Scientist: The target is a Fis family transcriptional regulator from Lachnospiraceae.

Target sequence: MKGKHRVIVSTKRLKYDFEIRRNITIIQGDSATGKTTLVDMIREAVNNPSGASVDLVCDKKCFVLDGTLWKEQLAAVSDSIVFIDEGNEFIKTIEFSKFIQNTDNYYVIVTRESLPALPYSVEEIYGIKTSGKYGRLEQKFNEFYRI

Starting binder sequence: SPAAVFERAIRYLEEDGRDADARRLRRALREFQRTGELTDEVAEAFKEANDLSWEARDRARARQ

Folding the sequences together gives this model.
């Protein structure tokens, strides 16, 4: 029913071009801080859409979910791609898991931790690879899936 | 907006006499507006347009 959704987010110096294929996507960031430039770029594009610093194109609305009032924020969000950066402890809770299973959003979650309360596929666990000015998502377990 | 990025790039190309490149980007923009889908062609065109849009803005600033 819901198909795949391509997201392109770019600055002058860096372009991400990736595809969201299922309702939950896990990104394991490589930085020492655990945060990714990707989520910061999405946040800038969404919060400052008339600005000139970050351009975003996608067929879904994008939203960055952050902080302790996550439930209130999500109550107003539908049919969207919701990005959650590392450091948001609410992603580990059963409450969050139950809440998002009754939504029509796609969730992109940056974390290095296992999230056993969430029904995601290991196929939707990605790392970030950067080559020159291009960043993309690479599946961590794709090549061995077909065995 | 994606249209603004494309339109700035196209204008920049036309001002430089690069009409074939401008037509290619315009075709990709029309396809995106018609379908709403980021096909491979549209996505590559958008990334090219983004670079050109930055180049246009840099050139404009250098003239001030």
């Amino acid at each position: 029913m819901k198909g795949k959704h391509r997201v392109i987010v770019s600055t002058k110096r860096l372009k991400y071009d990736f595809e969201i294929r299922r309702n939950i996507t896990i990104i394991q960031g490589d930085s020492a801080t655990g945060k990714t430039t990707l989520v910061d770029m999405i946040r800038e594009a969404v919060n400052n859409p008339s600005g000139a610093s970050v351009d975003l194109v996608c067929d879904k609305k994008c939203f960055v979910l952050d902080g302790t009032l996550w439930k209130e924020q999500l109550a107003a969000v539908s049919d969207s791609i919701v990005f959650i950066d590392e450091g948001n402890e609410f992603i580990k809770t059963i409450e969050f898991s139950k809440f998002i299973q009754n939504t029509d959003n796609y969730y992109v979650i940056v974390t290095r931790e296992s999230l056993p309360a969430l029904p995601y596929s290991v196929e939707e666990i990605y790392g970030i690879k950067t080559s020159g000015k291009y960043g993309r998502l690479e599946q961590k377990f794709n090549e061995f899936y077909r065995i | 907006s994606p249209a603004a990025v494309f339109e700035r790039a196209i204008r920049y190309l036309e001002e430089d006499g690069r009409d074939a490149d401008a037509r290619r980007l315009r075709r990709a923009l029309r396809e995106f507006q018609r379908t709403g889908e980021l096909t491979d062609e549209v996505a590559e065109a958008f990334k090219e347009a983004n670079d050109l849009s930055w180049e246009a803005r840099d050139r404009a600033r250098a003239r001030q």

All structures and binding effects here are computed predictions, not experimental measurements.

What does Asp58Asn, in the binder's third helix, do?

Colleague: It is predicted to be deleterious. Asp58 forms a salt bridge with Lys12 in a target loop, whereas the variant has no reliable placement on the target. Asparagine keeps the size but removes the charge, which suggests that the charge matters.

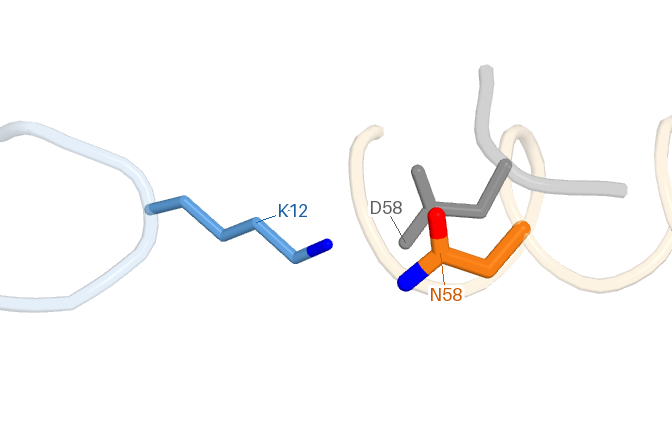
Asp58Asn near target Lys12, overlaid on the earlier pose, with the old side chain gray, the new one orange and target residues blue. Throughout, dashed lines are the polar contacts of just the one model drawn; the text counts only contacts that most of the models share.

Scientist: What about Val5Ile in the first helix, with Asn50His in the third?

Colleague: Predicted affinity decreases. The binder's Val5 rests against target Asp55, and its Asn50 hydrogen-bonds to target Lys15 and Asp55. Larger side chains may crowd this patch, but the new contacts are uncertain and neither replacement is isolated.

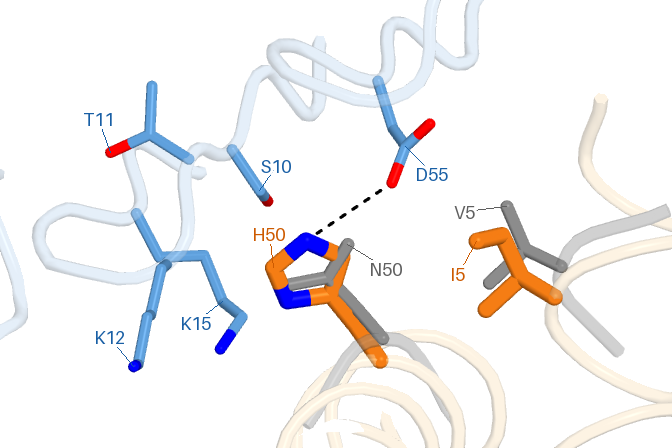
Asn50His and Val5Ile with target Ser10, Lys15 and Asp55.

Scientist: And Asp58Thr?

Colleague: Predicted affinity falls sharply, and no dependable binding arrangement emerges. Threonine cannot keep the salt bridge to target Lys12, and its branching near the backbone suits helices poorly, perhaps adding to the cost.

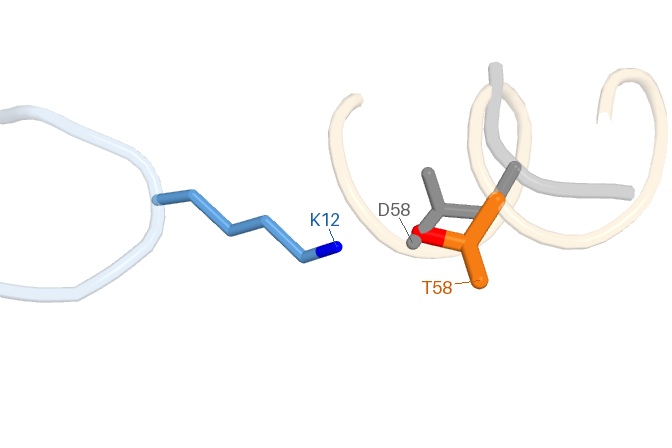
Asp58Thr near target Lys12, overlaid on the earlier pose.

Scientist: How does Asp58Met fare alongside Thr39Ile, in the loop before the third helix?

Colleague: The pair is expected to hurt. The binder's Thr39 only grazes target Arg6, so losing the charge opposite target Lys12 seems the likelier cause, though where the new side chains settle is unclear.

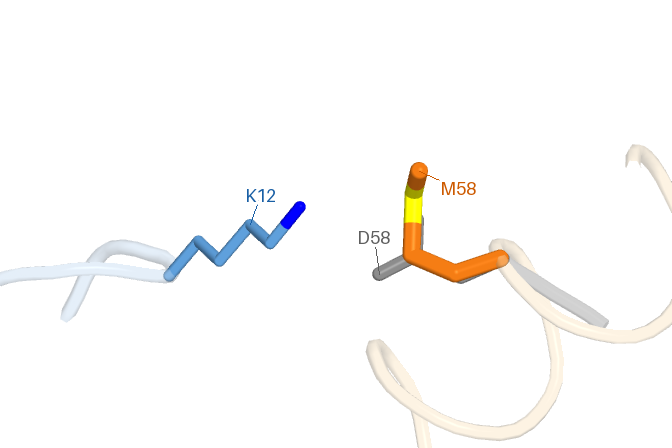
Asp58Met near target Lys12, overlaid on the earlier pose.

Scientist: What happens with Asn50Ala and Arg57Trp, both in the third helix?

Colleague: They are predicted to be damaging. Alanine cannot make Asn50's side-chain hydrogen bonds, and tryptophan replaces a flexible arginine that hydrogen-bonds to the backbone of target Ala52. Either could explain why the variant lacks a convincing fit.

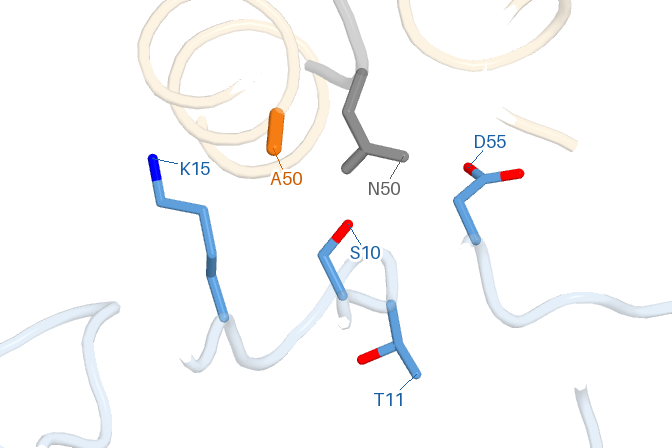
Asn50Ala with target Ser10, Thr11, Lys15 and Asp55.

Scientist: And Val5Arg with Lys47Thr, in the first and third helices?

Colleague: Predicted affinity decreases greatly. The binder's Lys47 lies across target strand residues Ile8, Lys15 and Asp17, forming a salt bridge with the last. Threonine lacks that reach and charge, while arginine adds bulk near target Asp55. The resulting complex is too uncertain to apportion blame.

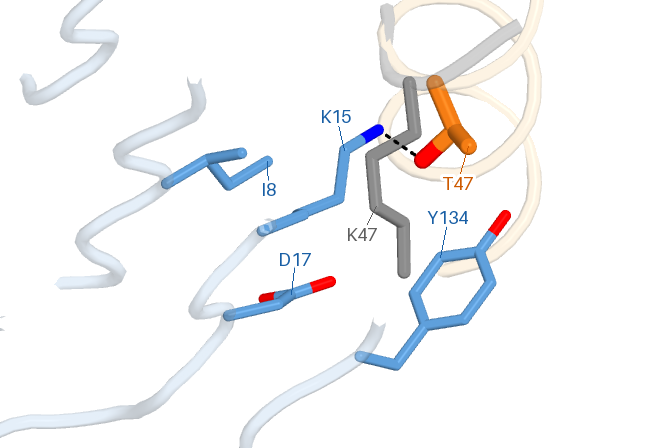
Lys47Thr with target Ile8, Lys15, Asp17 and Tyr134.

Scientist: What does Asp51Gln do on its own?

Colleague: It is predicted to be strongly deleterious. From the binder's third helix, Asp51 makes salt bridges to target Lys15 and Lys133. The variant has no trustworthy placement, plausibly because a neutral amide cannot balance these lysines.

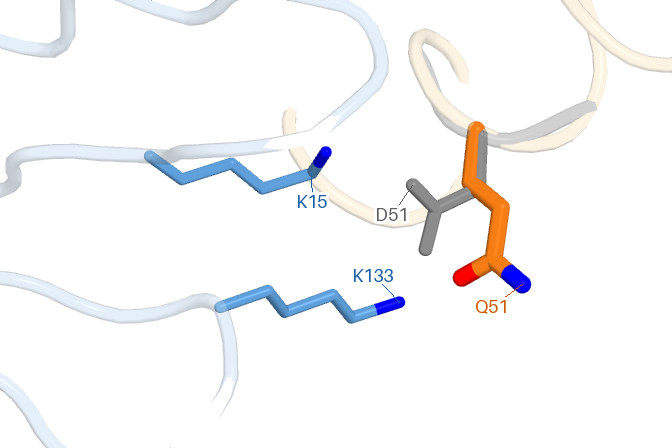
Asp51Gln near target Lys15 and Lys133, overlaid on the earlier pose.

Scientist: How about Asp40Trp with Lys47Met?

Colleague: Predicted affinity falls. Early in the binder's third helix, Asp40 pairs with target Arg6. Methionine would relieve Lys47's possible repulsion with that arginine, but together the replacements remove the charges that bridge to target Arg6 and Asp17. Any new contacts remain unresolved.

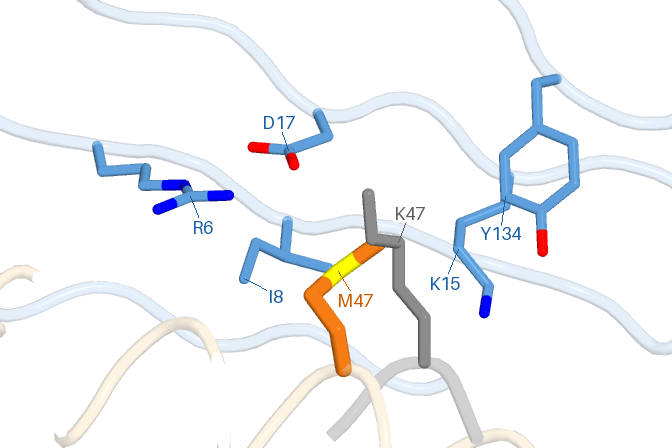
Lys47Met with target Arg6, Ile8, Lys15 and Asp17.

Scientist: And Lys47Tyr with Trp54Tyr, along the same helix?

Colleague: That combination is expected to hurt. The binder's Trp54 covers target loop residues Thr11, Lys12 and Ser53. Tyrosine offers a smaller ring there and no positive charge at position 47. Both may contribute, but the variant's orientation is uncertain.

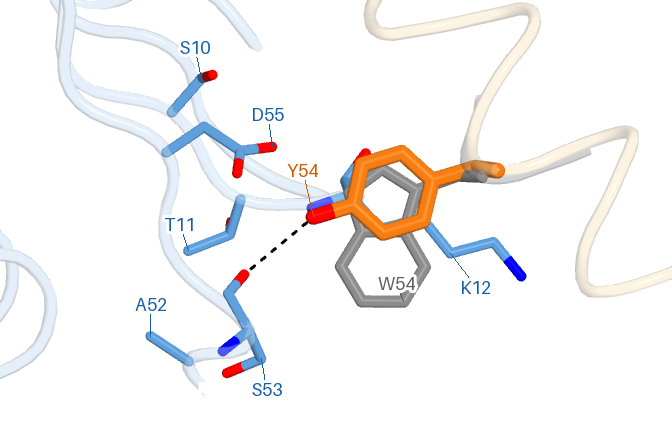
Trp54Tyr with target Thr11, Lys12 and Ser53.

Scientist: What comes of Thr39Arg with Trp54Ile?

Colleague: They are predicted to be very damaging, with no clear bound arrangement. Isoleucine lacks tryptophan's broad face for packing against the target loops, and arginine may put positive charge near target Arg6. The starting sequence remains the best design so far.

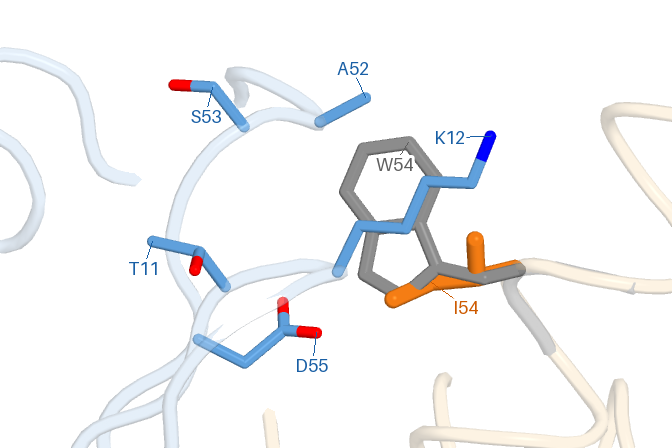
Trp54Ile near target Thr11, Lys12 and Ser53, overlaid on the earlier pose.

Scientist: What about Phe32Trp in the second helix, with Phe46Val in the third?

Colleague: Predicted affinity increases. The binder's Phe32 rests against target Val57, which tryptophan only brushes, while Val46 retains phenylalanine's contacts with target Ile8 and Val57. Elsewhere, binder Asn50 gains packing against target Ser10, and binder Trp54 loses target Thr11, suggesting that the helix settles differently. Both replacements carry forward in the best design so far.

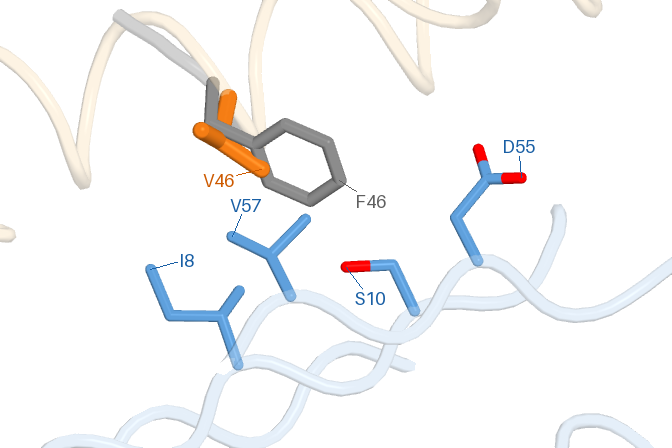
Phe46Val with target Ile8, Ser10, Asp55 and Val57.

Scientist: What if Val46Phe restores the phenylalanine while Trp32 stays?

Colleague: Predicted affinity falls steeply. Both side chains touch target Ile8 and Val57, so the contacts do not explain the difference. This does isolate position 46: with Trp32 present, valine is favored, perhaps because it takes less room.

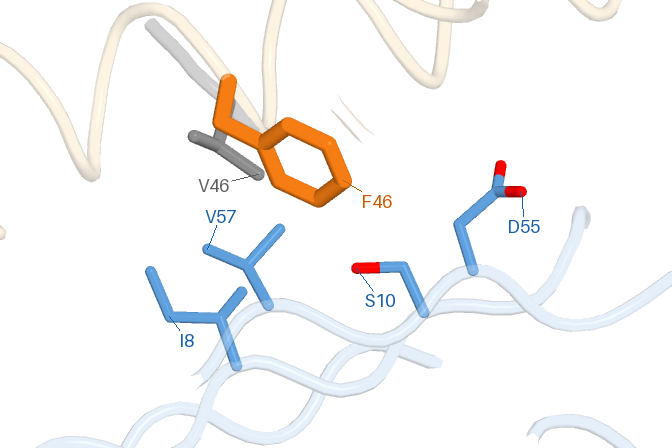
Val46Phe with target Ile8, Ser10, Asp55 and Val57.

Scientist: How do Asn50Tyr and Asp58Tyr affect the best design so far?

Colleague: They are expected to hurt badly. One bulky ring replaces the compact hydrogen-bonding partner of target Lys15 and Asp55, and another replaces the charge facing target Lys12. Crowding and lost attraction are both plausible, though the binder cannot be placed reliably.

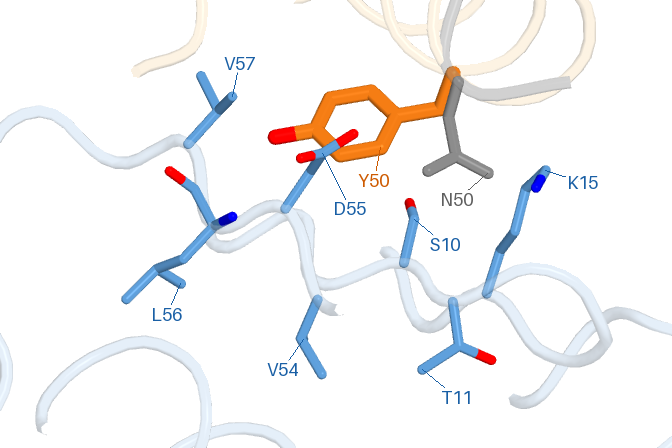
Asn50Tyr near target Ser10, Lys15 and Asp55, overlaid on the earlier pose.

Scientist: And Asp58Asn, now with Trp32 and Val46 in the binder?

Colleague: Here it is predicted to be strongly deleterious, again leaving the complex ill defined. As with the other replacements at this position, the likely cost is the salt bridge to target Lys12.

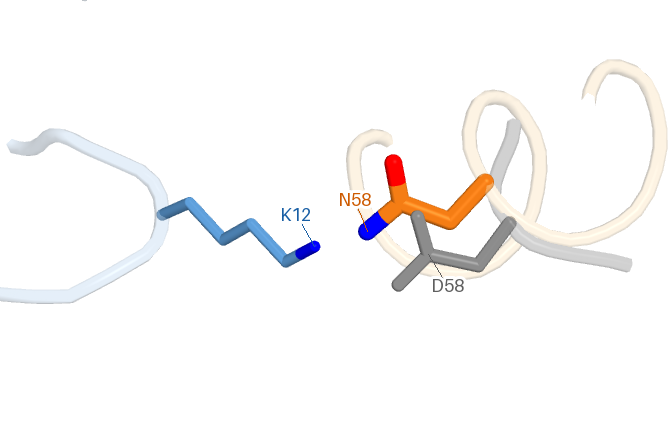
Asp58Asn near target Lys12, overlaid on the earlier pose.

Scientist: What do Ala43Ser and Val46Leu, a helical turn apart, do together?

Colleague: Predicted affinity decreases markedly. The binder's Ala43 sits against target Arg6, and its Val46 against target Ile8 and Val57. Serine is more polar and less helix-friendly, while leucine is larger. Either might disturb the fit, but no dependable structure shows how.

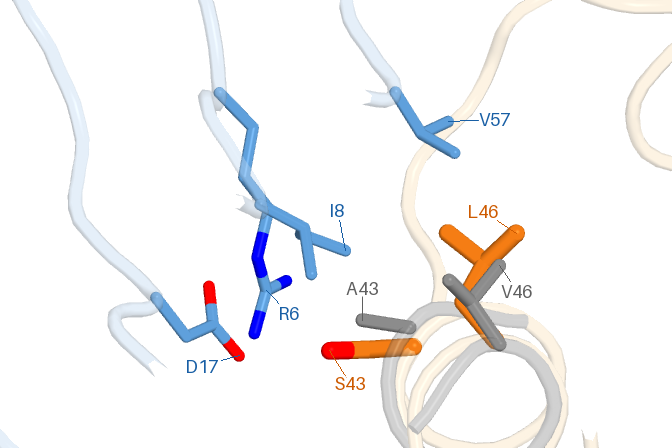
Val46Leu and Ala43Ser near target Arg6, Ile8 and Val57, overlaid on the earlier pose.

Scientist: And Pro2Leu, at the start of the first helix, with Asp51Ala?

Colleague: The pair is predicted to be highly damaging, with no settled binding mode. The binder's Pro2 touches target Val57, and alanine removes the charge serving target Lys15 and Lys133. That echoes Asp51Gln, although leucine may share the blame.

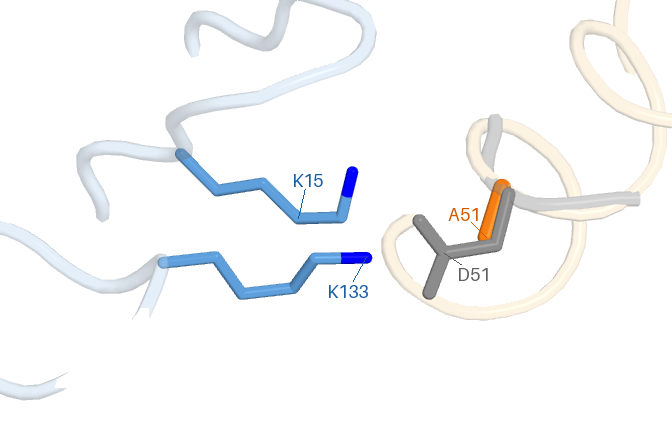
Asp51Ala near target Lys15 and Lys133, overlaid on the earlier pose.

Scientist: How about Pro2Phe with Val46Tyr?

Colleague: Predicted affinity falls substantially. Two compact side chains touching target Val57 become large aromatics whose contacts are uncertain. Excess bulk would be consistent with Val46Phe, but this variant does not separate the replacements.

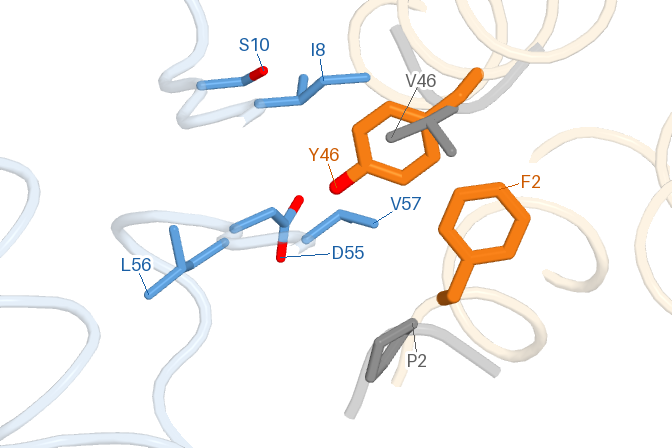
Val46Tyr and Pro2Phe with target Ile8, Asp55 and Val57.

Scientist: What if Trp32Phe restores the phenylalanine while Val46 stays?

Colleague: Predicted affinity rises greatly, making this the best design so far. Whereas Trp32 skims target Val57, Phe32 makes no lasting target contact. In the binder's first helix, Arg8 now hydrogen-bonds to the backbone of target Gly51 and rests against target Ala52. Meanwhile, binder Ala43 loses its packing with target Arg6, as does Val46 with target Ile8 and Val57. The benefit therefore seems indirect, perhaps through a shift in how the helices sit.

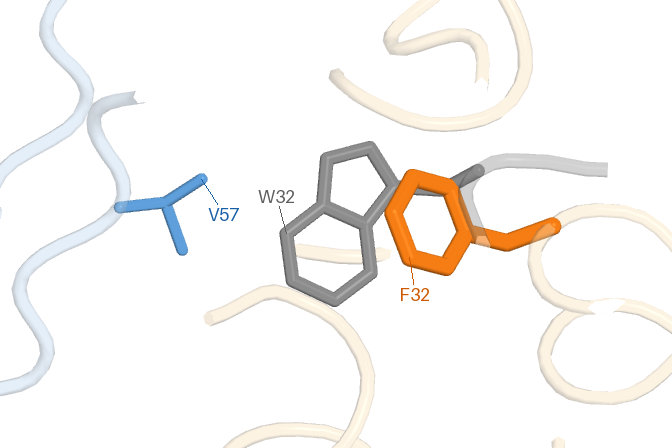
Trp32Phe with target Val57.

Scientist: From there, what do Lys47Gln and Arg57Phe do?

Colleague: They are expected to hurt considerably. Glutamine hydrogen-bonds to target Ser10 but gives up lysine's packing and its salt bridge to target Asp17. Phenylalanine loses the backbone bond to target Ala52 without finding a stable partner, and binder Arg8 releases target Gly51 and Ala52. Binder Val46 regains its packing and binder Glu44 no longer sits near the like-charged target Asp17, but these changes apparently do not compensate.

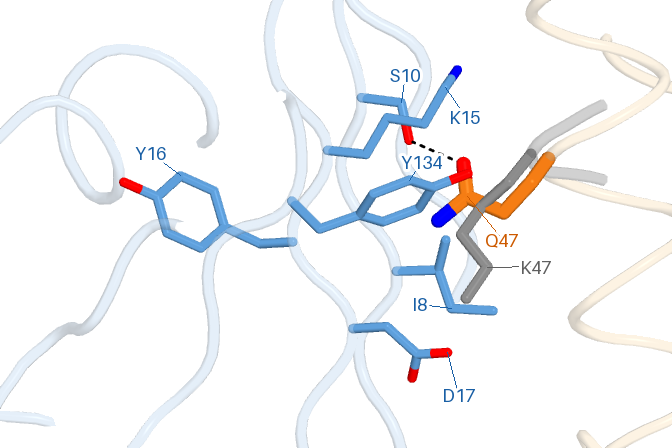
Lys47Gln with target Ile8, Ser10, Lys15 and Asp17.

Scientist: Which design is best overall?

Colleague: The one differing from the start only by Phe46Val, which is predicted to be strongly beneficial on its own.

Final binder sequence: SPAAVFERAIRYLEEDGRDADARRLRRALREFQRTGELTDEVAEAVKEANDLSWEARDRARARQ

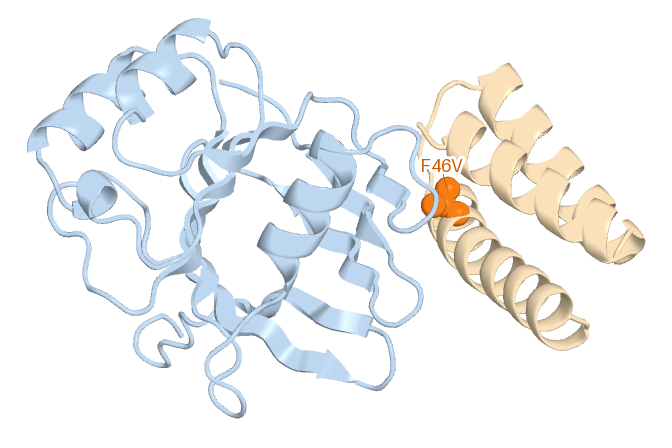
The final complex, with the target pale blue, the binder pale orange and the Phe46Val side chain as orange spheres.

Scientist: What does this target want from a binder?

Colleague: The predictions favor a third helix with complementary charges: binder Asp51 facing target Lys15 and Lys133, and binder Asp58 facing target Lys12. Single replacements support both. Paired replacements suggest, less firmly, keeping binder Asp40 for target Arg6 and binder Lys47 for target Asp17.

With the same caution, they favor the binder's compact, hydrogen-bonding Asn50, its broad Trp54 against target Lys12 and Ser53, and its Arg57 reaching the target backbone. In the final model, binder Pro2, Val5 and Leu38 pack against the target strands, while binder Arg8 holds a loop and forms a salt bridge with target Asp55, though Arg8 and Leu38 are never varied.

Above all, the predictions favor a small valine at binder position 46, with phenylalanine rather than tryptophan at 32, even though neither steadily touches the target in the final model. They argue against adding bulk there or neutralizing the aspartates that meet the target's lysines.